Researcher: The target is a flavodoxin-like domain-containing protein from a Spirochaetota bacterium, possibly just one domain of it: MSNVLIVYHTFTGKTEKMAKSVAEGVRSVQGAEVTLKKAAETDPEEFVQADAVAFGAPNTFGGMAGVLQEFFERAWAVHEKTSGKPAVAFTCEMPDETGALKEIEKFFSFYGLQAASEGIAAPGDAGEKELAECKKLGQRLGEASKK

The starting design is a 94-residue minibinder: MSEEEERERKKNEIGRLLVRMGAYIARISGDDEDFKEFLEYVMESKEDLDDFIEALKKGKEFAEKLIKRYEKEYGSNEDVESFKEFLKKVAEVL

Predicted structure:
């Protein structure tokens, strides 16, 4: 039984809606379990315990929201224990051209994470199409968590 | 607090500063090569406090070069000024 951790921040629930769709995708994978946690409430040890991780945050003028960045700063304490884990990212609020998704994915390198799939950026509030892609993202991550 | 606990706290403080420095670099760099070069300093093997201090020192020097290059080409903005202020705090740790 693998454990997938979804770490996310949300201002108005838009990112949370995407996170729930990613979680739905993970749950559809036999042998994978999922935990959703807000970044501010997540202890870095939970990151160590997870077999795979997803990171989600609103796009704040081309960057990840500061709450998620702060989680990465706290997670430095455990960065030597996170290598090799599959990871994905997702964002909303602004188009991907503004760079927030790429910023999150660059941070995978600090923790030795392996991108399991291309991330998802919703240019605003995620519609049916983006939520379906989030479910597929979760399925890929759940499959990757089992190795 | 023991001396060993103090050293571990300082290592963690420096690590958090290196991650934050990376965020600033990601925002002002024009391509991925600057971030990749910075990451090499961060990911060098480190065990004792002196290794962490050296990494922070190298990172700060790299960031200062990046800021000078950025300002020469584009002038300053809020991100650059915030980065400079952050580097002053880094200097206090060194």
């Amino acid at each position: 039984m693998s454990n997938v951790l979804i770490v996310y921040h949300t201002f108005t629930g838009k990112t949370e809606k995407m996170a729930k769709s990613v979680a739905e995708g993970v749950r559809s994978v036999q042998g994978a379990e999922v935990t959703l946690k807000k970044a501010a409430e997540t202890d870095p040890e939970e990151f160590v315990q997870a077999d795979a991780v997803a990171f989600g945050a609103p796009n704040t003028f081309g960057g990840m929201a500061g709450v998620l960045q702060e989680f990465f700063e706290r997670a430095w304490a455990v960065h030597e224990k996170t290598s090799g884990k599959p990871a994905v990212a997702f964002t909303c609020e602004m188009p991907d051209e503004t760079g927030a998704l790429k910023e999150i994915e660059k941070f995978f390198s600090f923790y030795g994470l392996q991108a399991a799939s291309e991330g998802i950026a919703a240019p605003g509030d995620a519609g049916e199409k983006e939520l379906a892609e989030c479910k597929k993202l979760g399925q890929r991550l759940g499959e990757a968590s089992k190795k | 607090m023991s001396e060993e606990e103090e050293r571990e706290r300082k290592k963690n403080e420096i690590g958090r500063l290196l991650v934050r420095m990376g965020a600033y670099i990601a925002r002002i760099s024009g391509d991925d090569e600057d971030f990749k070069e910075f990451l090499e300093y961060v990911m060098e093997s480190k065990e004792d406090l002196d290794d962490f201090i050296e990494a922070l020192k190298k990172g700060k020097e790299f960031a200062e070069k990046l800021i000078k290059r950025y300002e020469k080409e584009y002038g300053s903005n809020e991100d650059v000024e915030s980065f400079k202020e952050f580097l002053k705090k880094v200097a206090e740790v060194l």

How does it sit?

Modeller: All structures and binding changes here are computer predictions, not laboratory measurements. Binder helices 1 and 2 lie against a mostly helical surface, with V19, A23, F35, L39 and V42 covering the target's aromatic patch of F72, W76, F107 and F110. Around it, binder R20, R27 and D32 form salt bridges with target E73, E103 and K106, respectively.

Researcher: What happens with A26N, in the binder's helix 1?

Modeller: The alanine only grazes target K106. Predicted binding is greatly improved, and this becomes the running best. Asparagine hydrogen-bonds to target E103 and K106, while binder F35 gains contact with target F107. An amide both donates and accepts hydrogen bonds, which probably suits these oppositely charged neighbours.

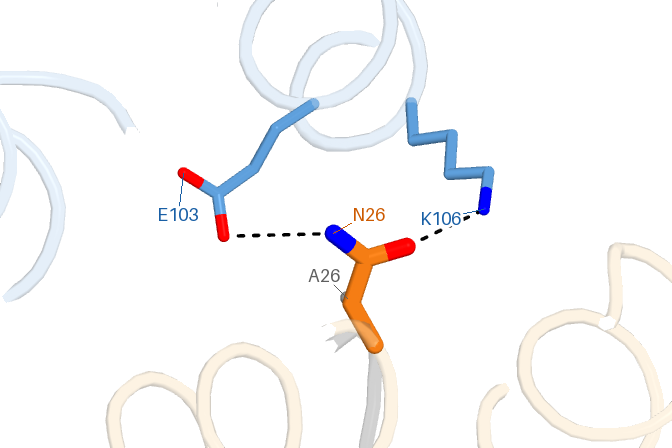
A26N beside target E103 and K106, with the old side chain gray, the new one orange and target residues blue, as in all close-ups. Dashes in these pictures mark polar contacts in a single prediction; only those that persist from model to model count as bonds in the text.

Researcher: And N26Q, which lengthens that side chain?

Modeller: Asparagine bridges target E103 and K106 by hydrogen bonds. The glutamine version ranks far worse, so N26 stays. It rests against both residues without bonding to them, suggesting that the extra methylene carries the amide out of position.

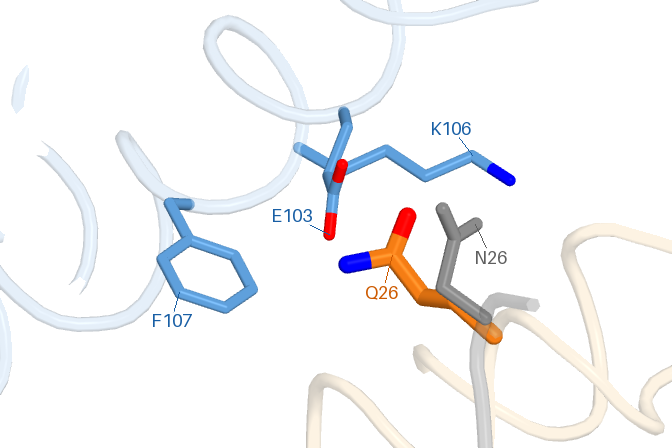
N26Q with target E103, K106 and F107.

Researcher: What about N12E together with R27K, both in helix 1?

Modeller: N12 lies against target A77, and R27 pairs with target E103. The combination is computed to be unfavorable. Glutamate scarcely reaches A77, and lysine has no lasting contact. The lost salt bridge is a plausible cause, but either mutation could be responsible.

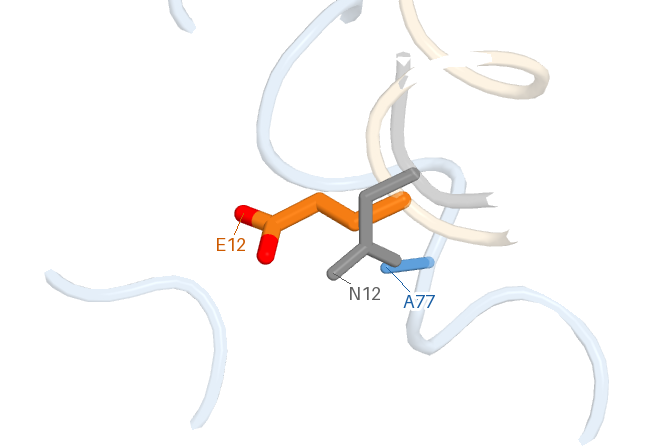
N12E with target A77.

Researcher: How does M43L fare in helix 2?

Modeller: Methionine sits against target F110. Predicted binding is essentially unchanged, and M43 is kept. Leucine only brushes target S109 and F110, so close packing here may matter little.

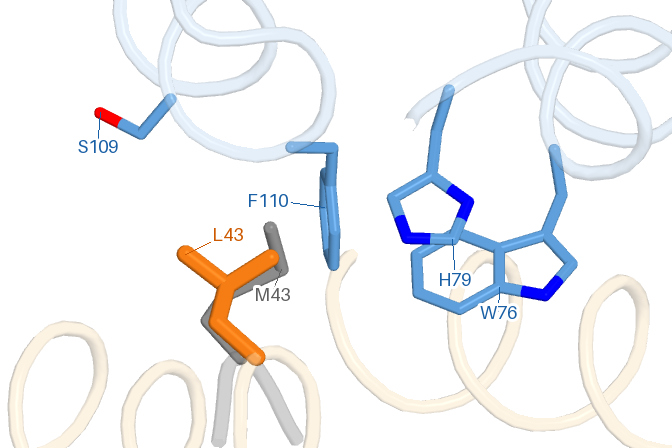
M43L with target W76, H79, S109 and F110.

Researcher: Back in helix 1, what does R16Y do?

Modeller: Arginine lies along target E73. This step ranks far worse. Tyrosine touches both E73 and R74, so contact alone doesn't explain it. Perhaps a flexible, positive side chain suits the acidic E73 better than a rigid ring.

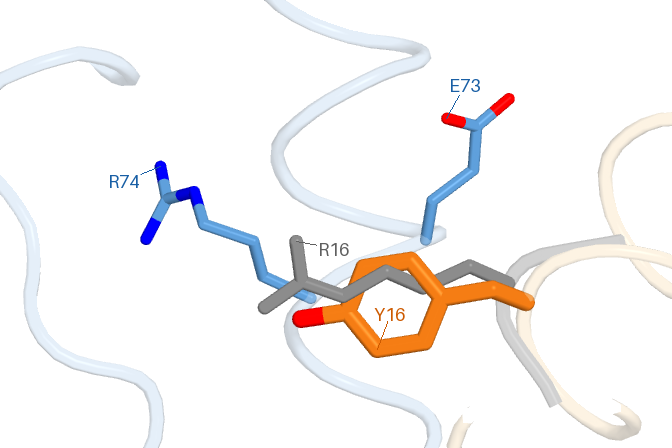
R16Y with target E73 and R74.

Researcher: And A23T, further along that helix?

Modeller: Alanine lightly touches target Q69, E103 and F107. The ranking stays about level, so A23 remains. Threonine packs and hydrogen-bonds with Q69, and binder R27 gains a hydrogen bond to the backbone of target M64. These bonds may merely repay the cost of taking polar groups out of water.

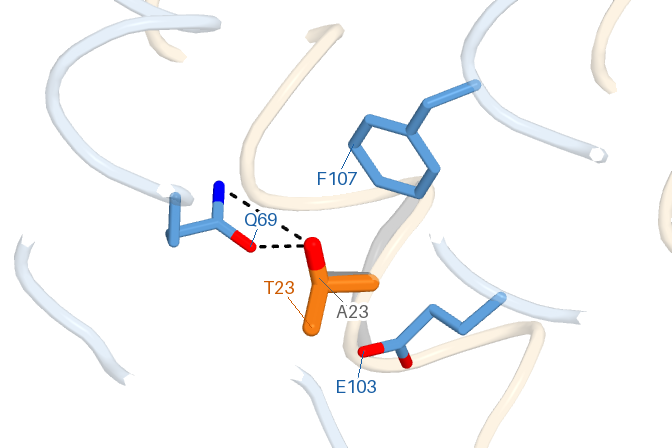
A23T with target Q69, E103 and F107.

Researcher: What comes of pairing R16A with F38M?

Modeller: R16 rests on target E73, and F38, in helix 2, on target F110. Predicted binding is reduced. Alanine still touches E73 and binder A23 settles against target Q69, but methionine makes no steady contact. Losing either the positive charge or the aromatic packing could account for it.

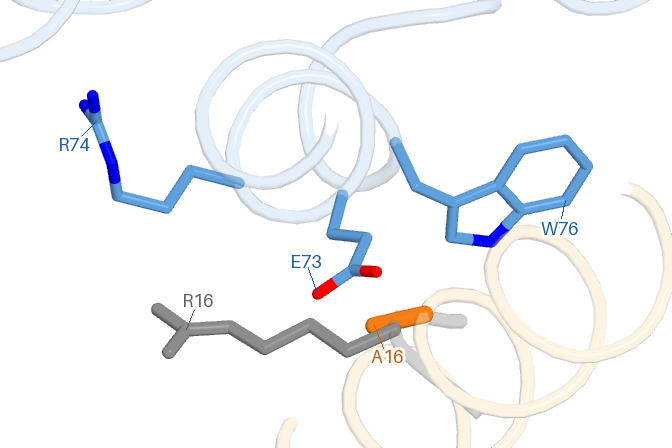
R16A with target E73, R74 and W76.

Researcher: What about F35I in helix 2?

Modeller: The phenylalanine fits against target K106, F107 and F110. Isoleucine is computed to be highly unfavorable. The complex has no reliable predicted arrangement, so new contacts can't be read. A short, branched side chain probably cannot fill the ring's space.

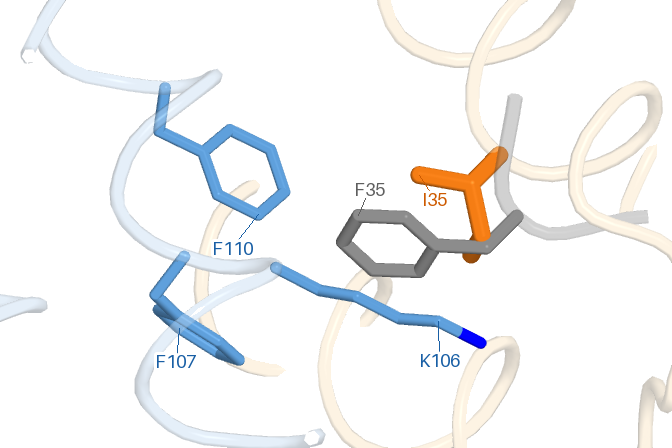
F35I with target K106, F107 and F110.

Researcher: How does G15L do in helix 1?

Modeller: Glycine makes only faint contact with target W76. The mutant ranks far worse. Its placement on the target is uncertain, but the helix may pass too close to W76 to admit leucine.

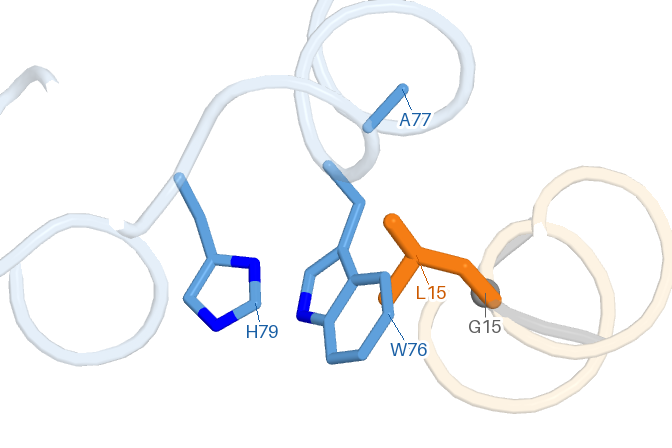
G15L laid onto the earlier design's pose, with target W76, A77 and H79.

Researcher: And R20L, in the same helix?

Modeller: Arginine lies against target E73 and forms a salt bridge with it. Predicted binding is sharply reduced. Leucine just skims target Q69 and E73, and although binder R16 finds a salt bridge to target E70, that apparently cannot replace the original charge pair.

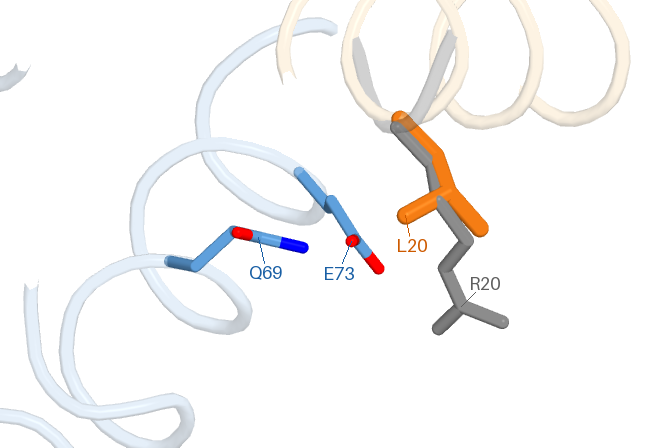
R20L with target Q69 and E73.

Researcher: What does G15A do?

Modeller: It adds a methyl where glycine grazes target W76. This too ranks far below the running best. Alanine presses on target W76 and A77, while binder V19 loses target F110. Alanine normally favors helices, but here it may prop the helix away from the aromatic patch.

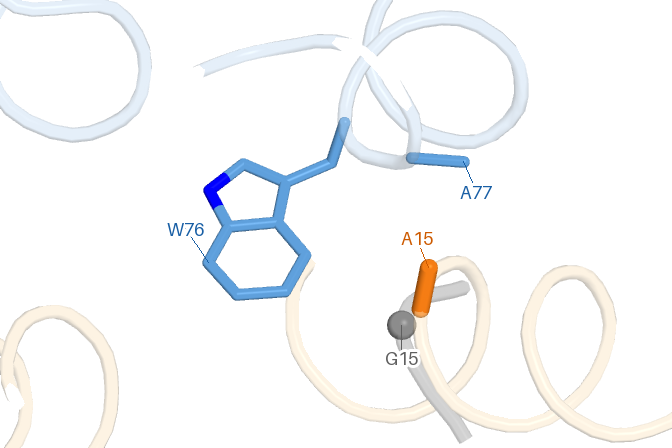
G15A with target W76 and A77.

Researcher: And a polar side chain there, G15S?

Modeller: Again it replaces the glycine beside target W76, and the mutation is computed to be strongly unfavorable. No dependable binding arrangement emerges. Taken with leucine and alanine, this suggests there is no room for a side chain.

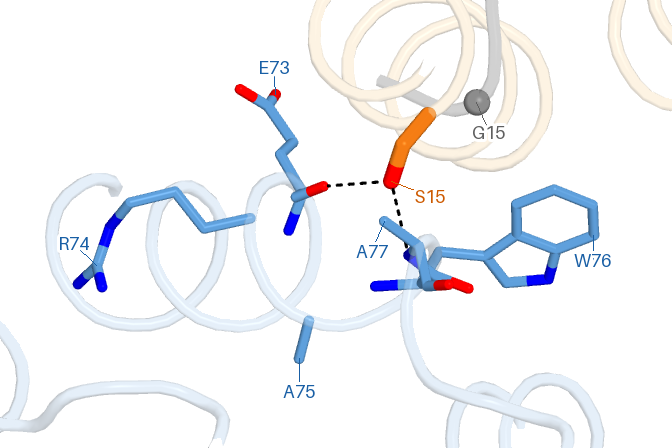
G15S with target E73, R74, A75, W76 and A77.

Researcher: What about L39W with M43Y in helix 2?

Modeller: Both original residues lean on target F110. Together the mutations rank far worse. Tryptophan contacts target S109 and F110, while tyrosine finds no steady partner. The large rings may crowd this edge, though their effects can't be separated.

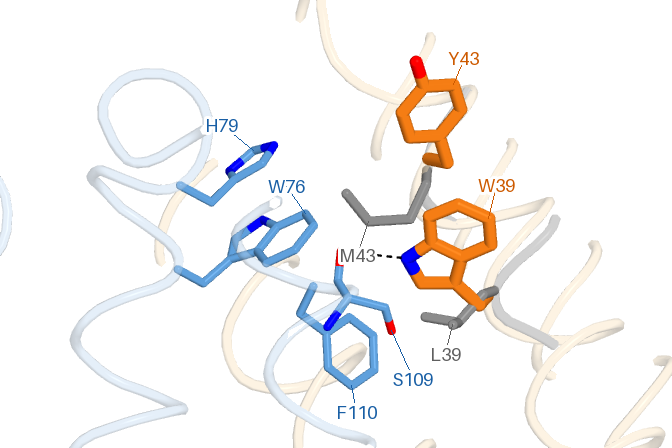
L39W and M43Y with target W76, H79, S109 and F110.

Researcher: How does V19R fare in helix 1?

Modeller: Valine nestles among target F72, E73, W76, F107 and F110. Predicted binding is greatly reduced. The binder can't be placed with confidence, plausibly because burying a long, charged side chain among aromatic rings is costly.

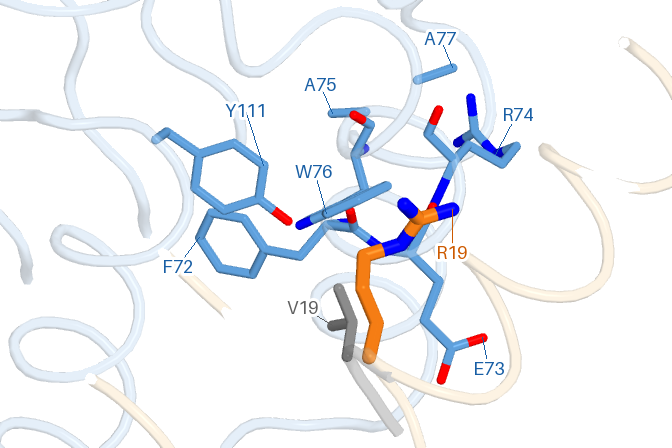
V19R laid onto the earlier design's pose, with target F72, E73, R74, A75, W76, A77 and Y111.

Researcher: And F35L?

Modeller: The ring spans target K106, F107 and F110. With leucine, the design ranks far worse. Only the K106 contact survives at this position, though binder A23 picks up target Q69. As with isoleucine, hydrophobicity seems insufficient without the ring's reach and flat face.

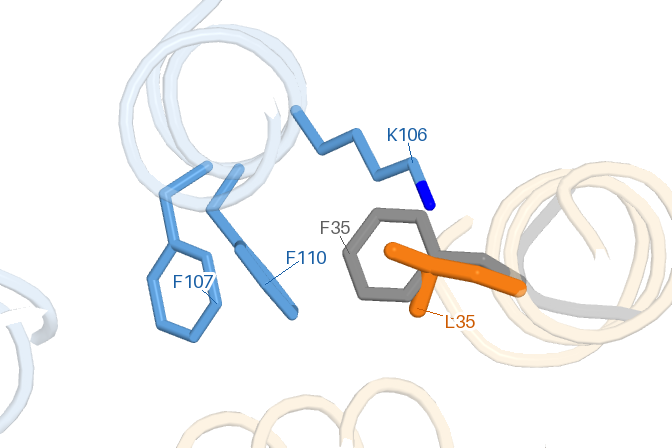
F35L with target K106, F107 and F110.

Researcher: What happens with V19I plus I53K?

Modeller: V19 sits among target F72, E73, W76, F107 and F110, while I53, in helix 3, has no steady target contact. Predicted binding is improved, and both mutations join N26 in the running best. Isoleucine keeps valine's partners, lysine stays off the target, and binder A23 gains target Q69. The extra carbon at 19 may fill the hydrophobic pocket better, but an indirect effect of K53 can't be excluded.

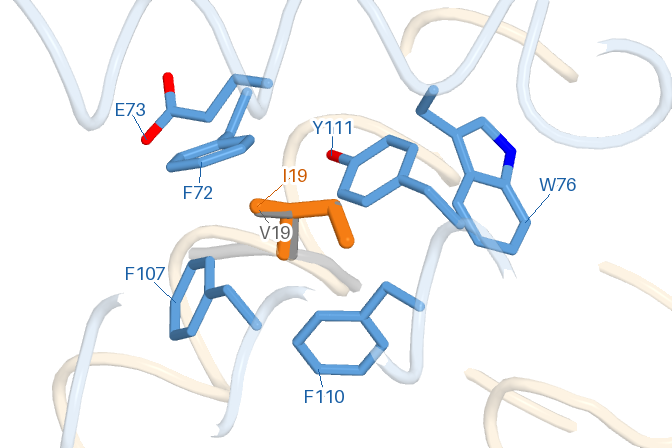
V19I with target F72, E73, W76, F107, F110 and Y111.

Researcher: And R20N combined with R27K?

Modeller: R20 forms its salt bridge with target E73, while R27 pairs with target E103 and hydrogen-bonds to target Q69. The step is computed to be very unfavorable. It yields no trustworthy placement. Disturbing both charge pairs would fit the earlier results at these positions, without showing which matters more.

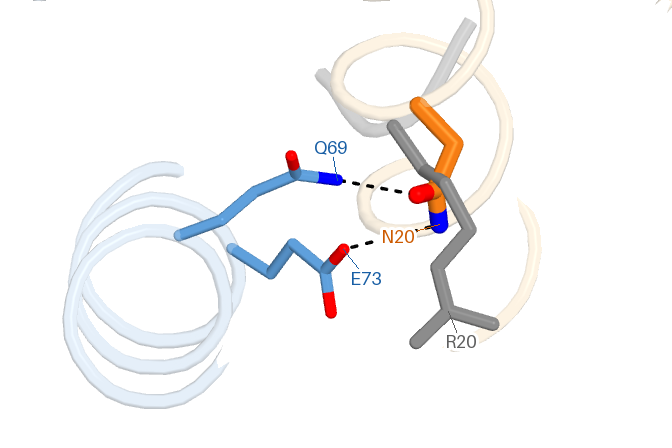
R20N with target Q69 and E73.

Researcher: What does L39V do in helix 2?

Modeller: Leucine rests against target S109 and F110. The valine version ranks better and becomes the running best. It keeps both contacts, and binder K46 now packs against target W76 and H79, hydrogen-bonding to the histidine. Meanwhile binder A23 loses target Q69, and binder V42 loses W76. The smaller side chain may let helix 2 settle differently, bringing K46 within reach.

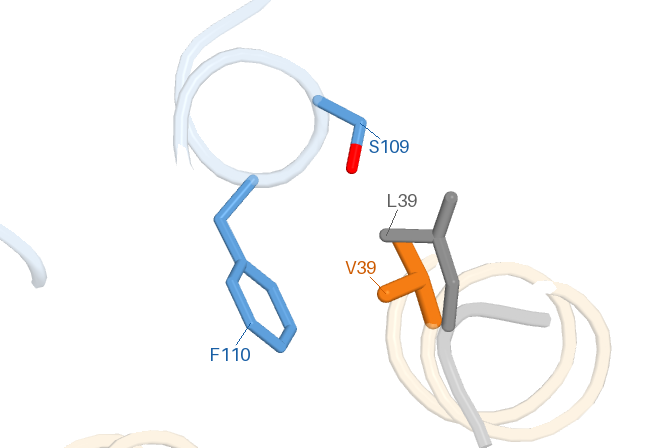
L39V with target S109 and F110.

Researcher: Which design is best overall?

Modeller: The one carrying V19I, A26N, L39V and I53K, which ranks far better than the start and has a confidently predicted interface: MSEEEERERKKNEIGRLLIRMGAYINRISGDDEDFKEFVEYVMESKEDLDDFKEALKKGKEFAEKLIKRYEKEYGSNEDVESFKEFLKKVAEVL

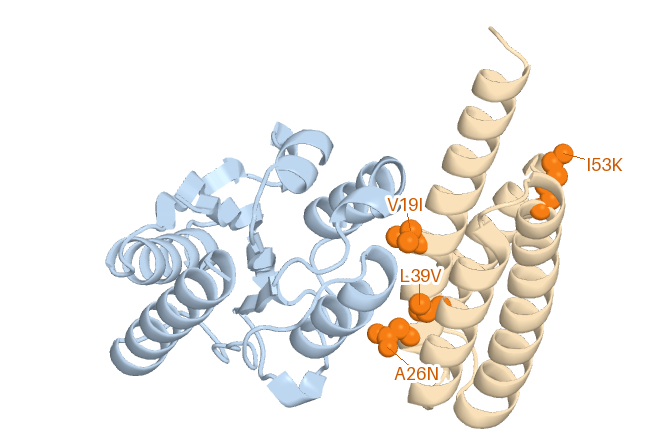
The final complex, with the target pale blue, the binder pale orange and the side chains that differ from the start as orange spheres.

Researcher: So what does this target want from a binder?

Modeller: The predictions favor a closely fitted hydrophobic centre over the target's F72, W76, F107 and F110. On the binder, that means a branched hydrophobic residue at 19, phenylalanine at 35, a compact valine at 39, and glycine at 15, where the helix passes W76. F38, V42, M43 and F52 complete the packing.

Around that centre, they favor polar groups of matching charge and length: binder N26 between target E103 and K106, arginine at 20 for target E73, and probably arginine at 27 for E103, though 27 changes only alongside other mutations. Arginine also looks preferable at 16. Binder D32 and K46 form salt bridges with target K106 and E80, but neither is varied.

They argue against adding a side chain at 15, burying a charge at 19, lengthening the amide at 26, swapping the ring at 35 for leucine or isoleucine, and placing large aromatics at 39 and 43 together.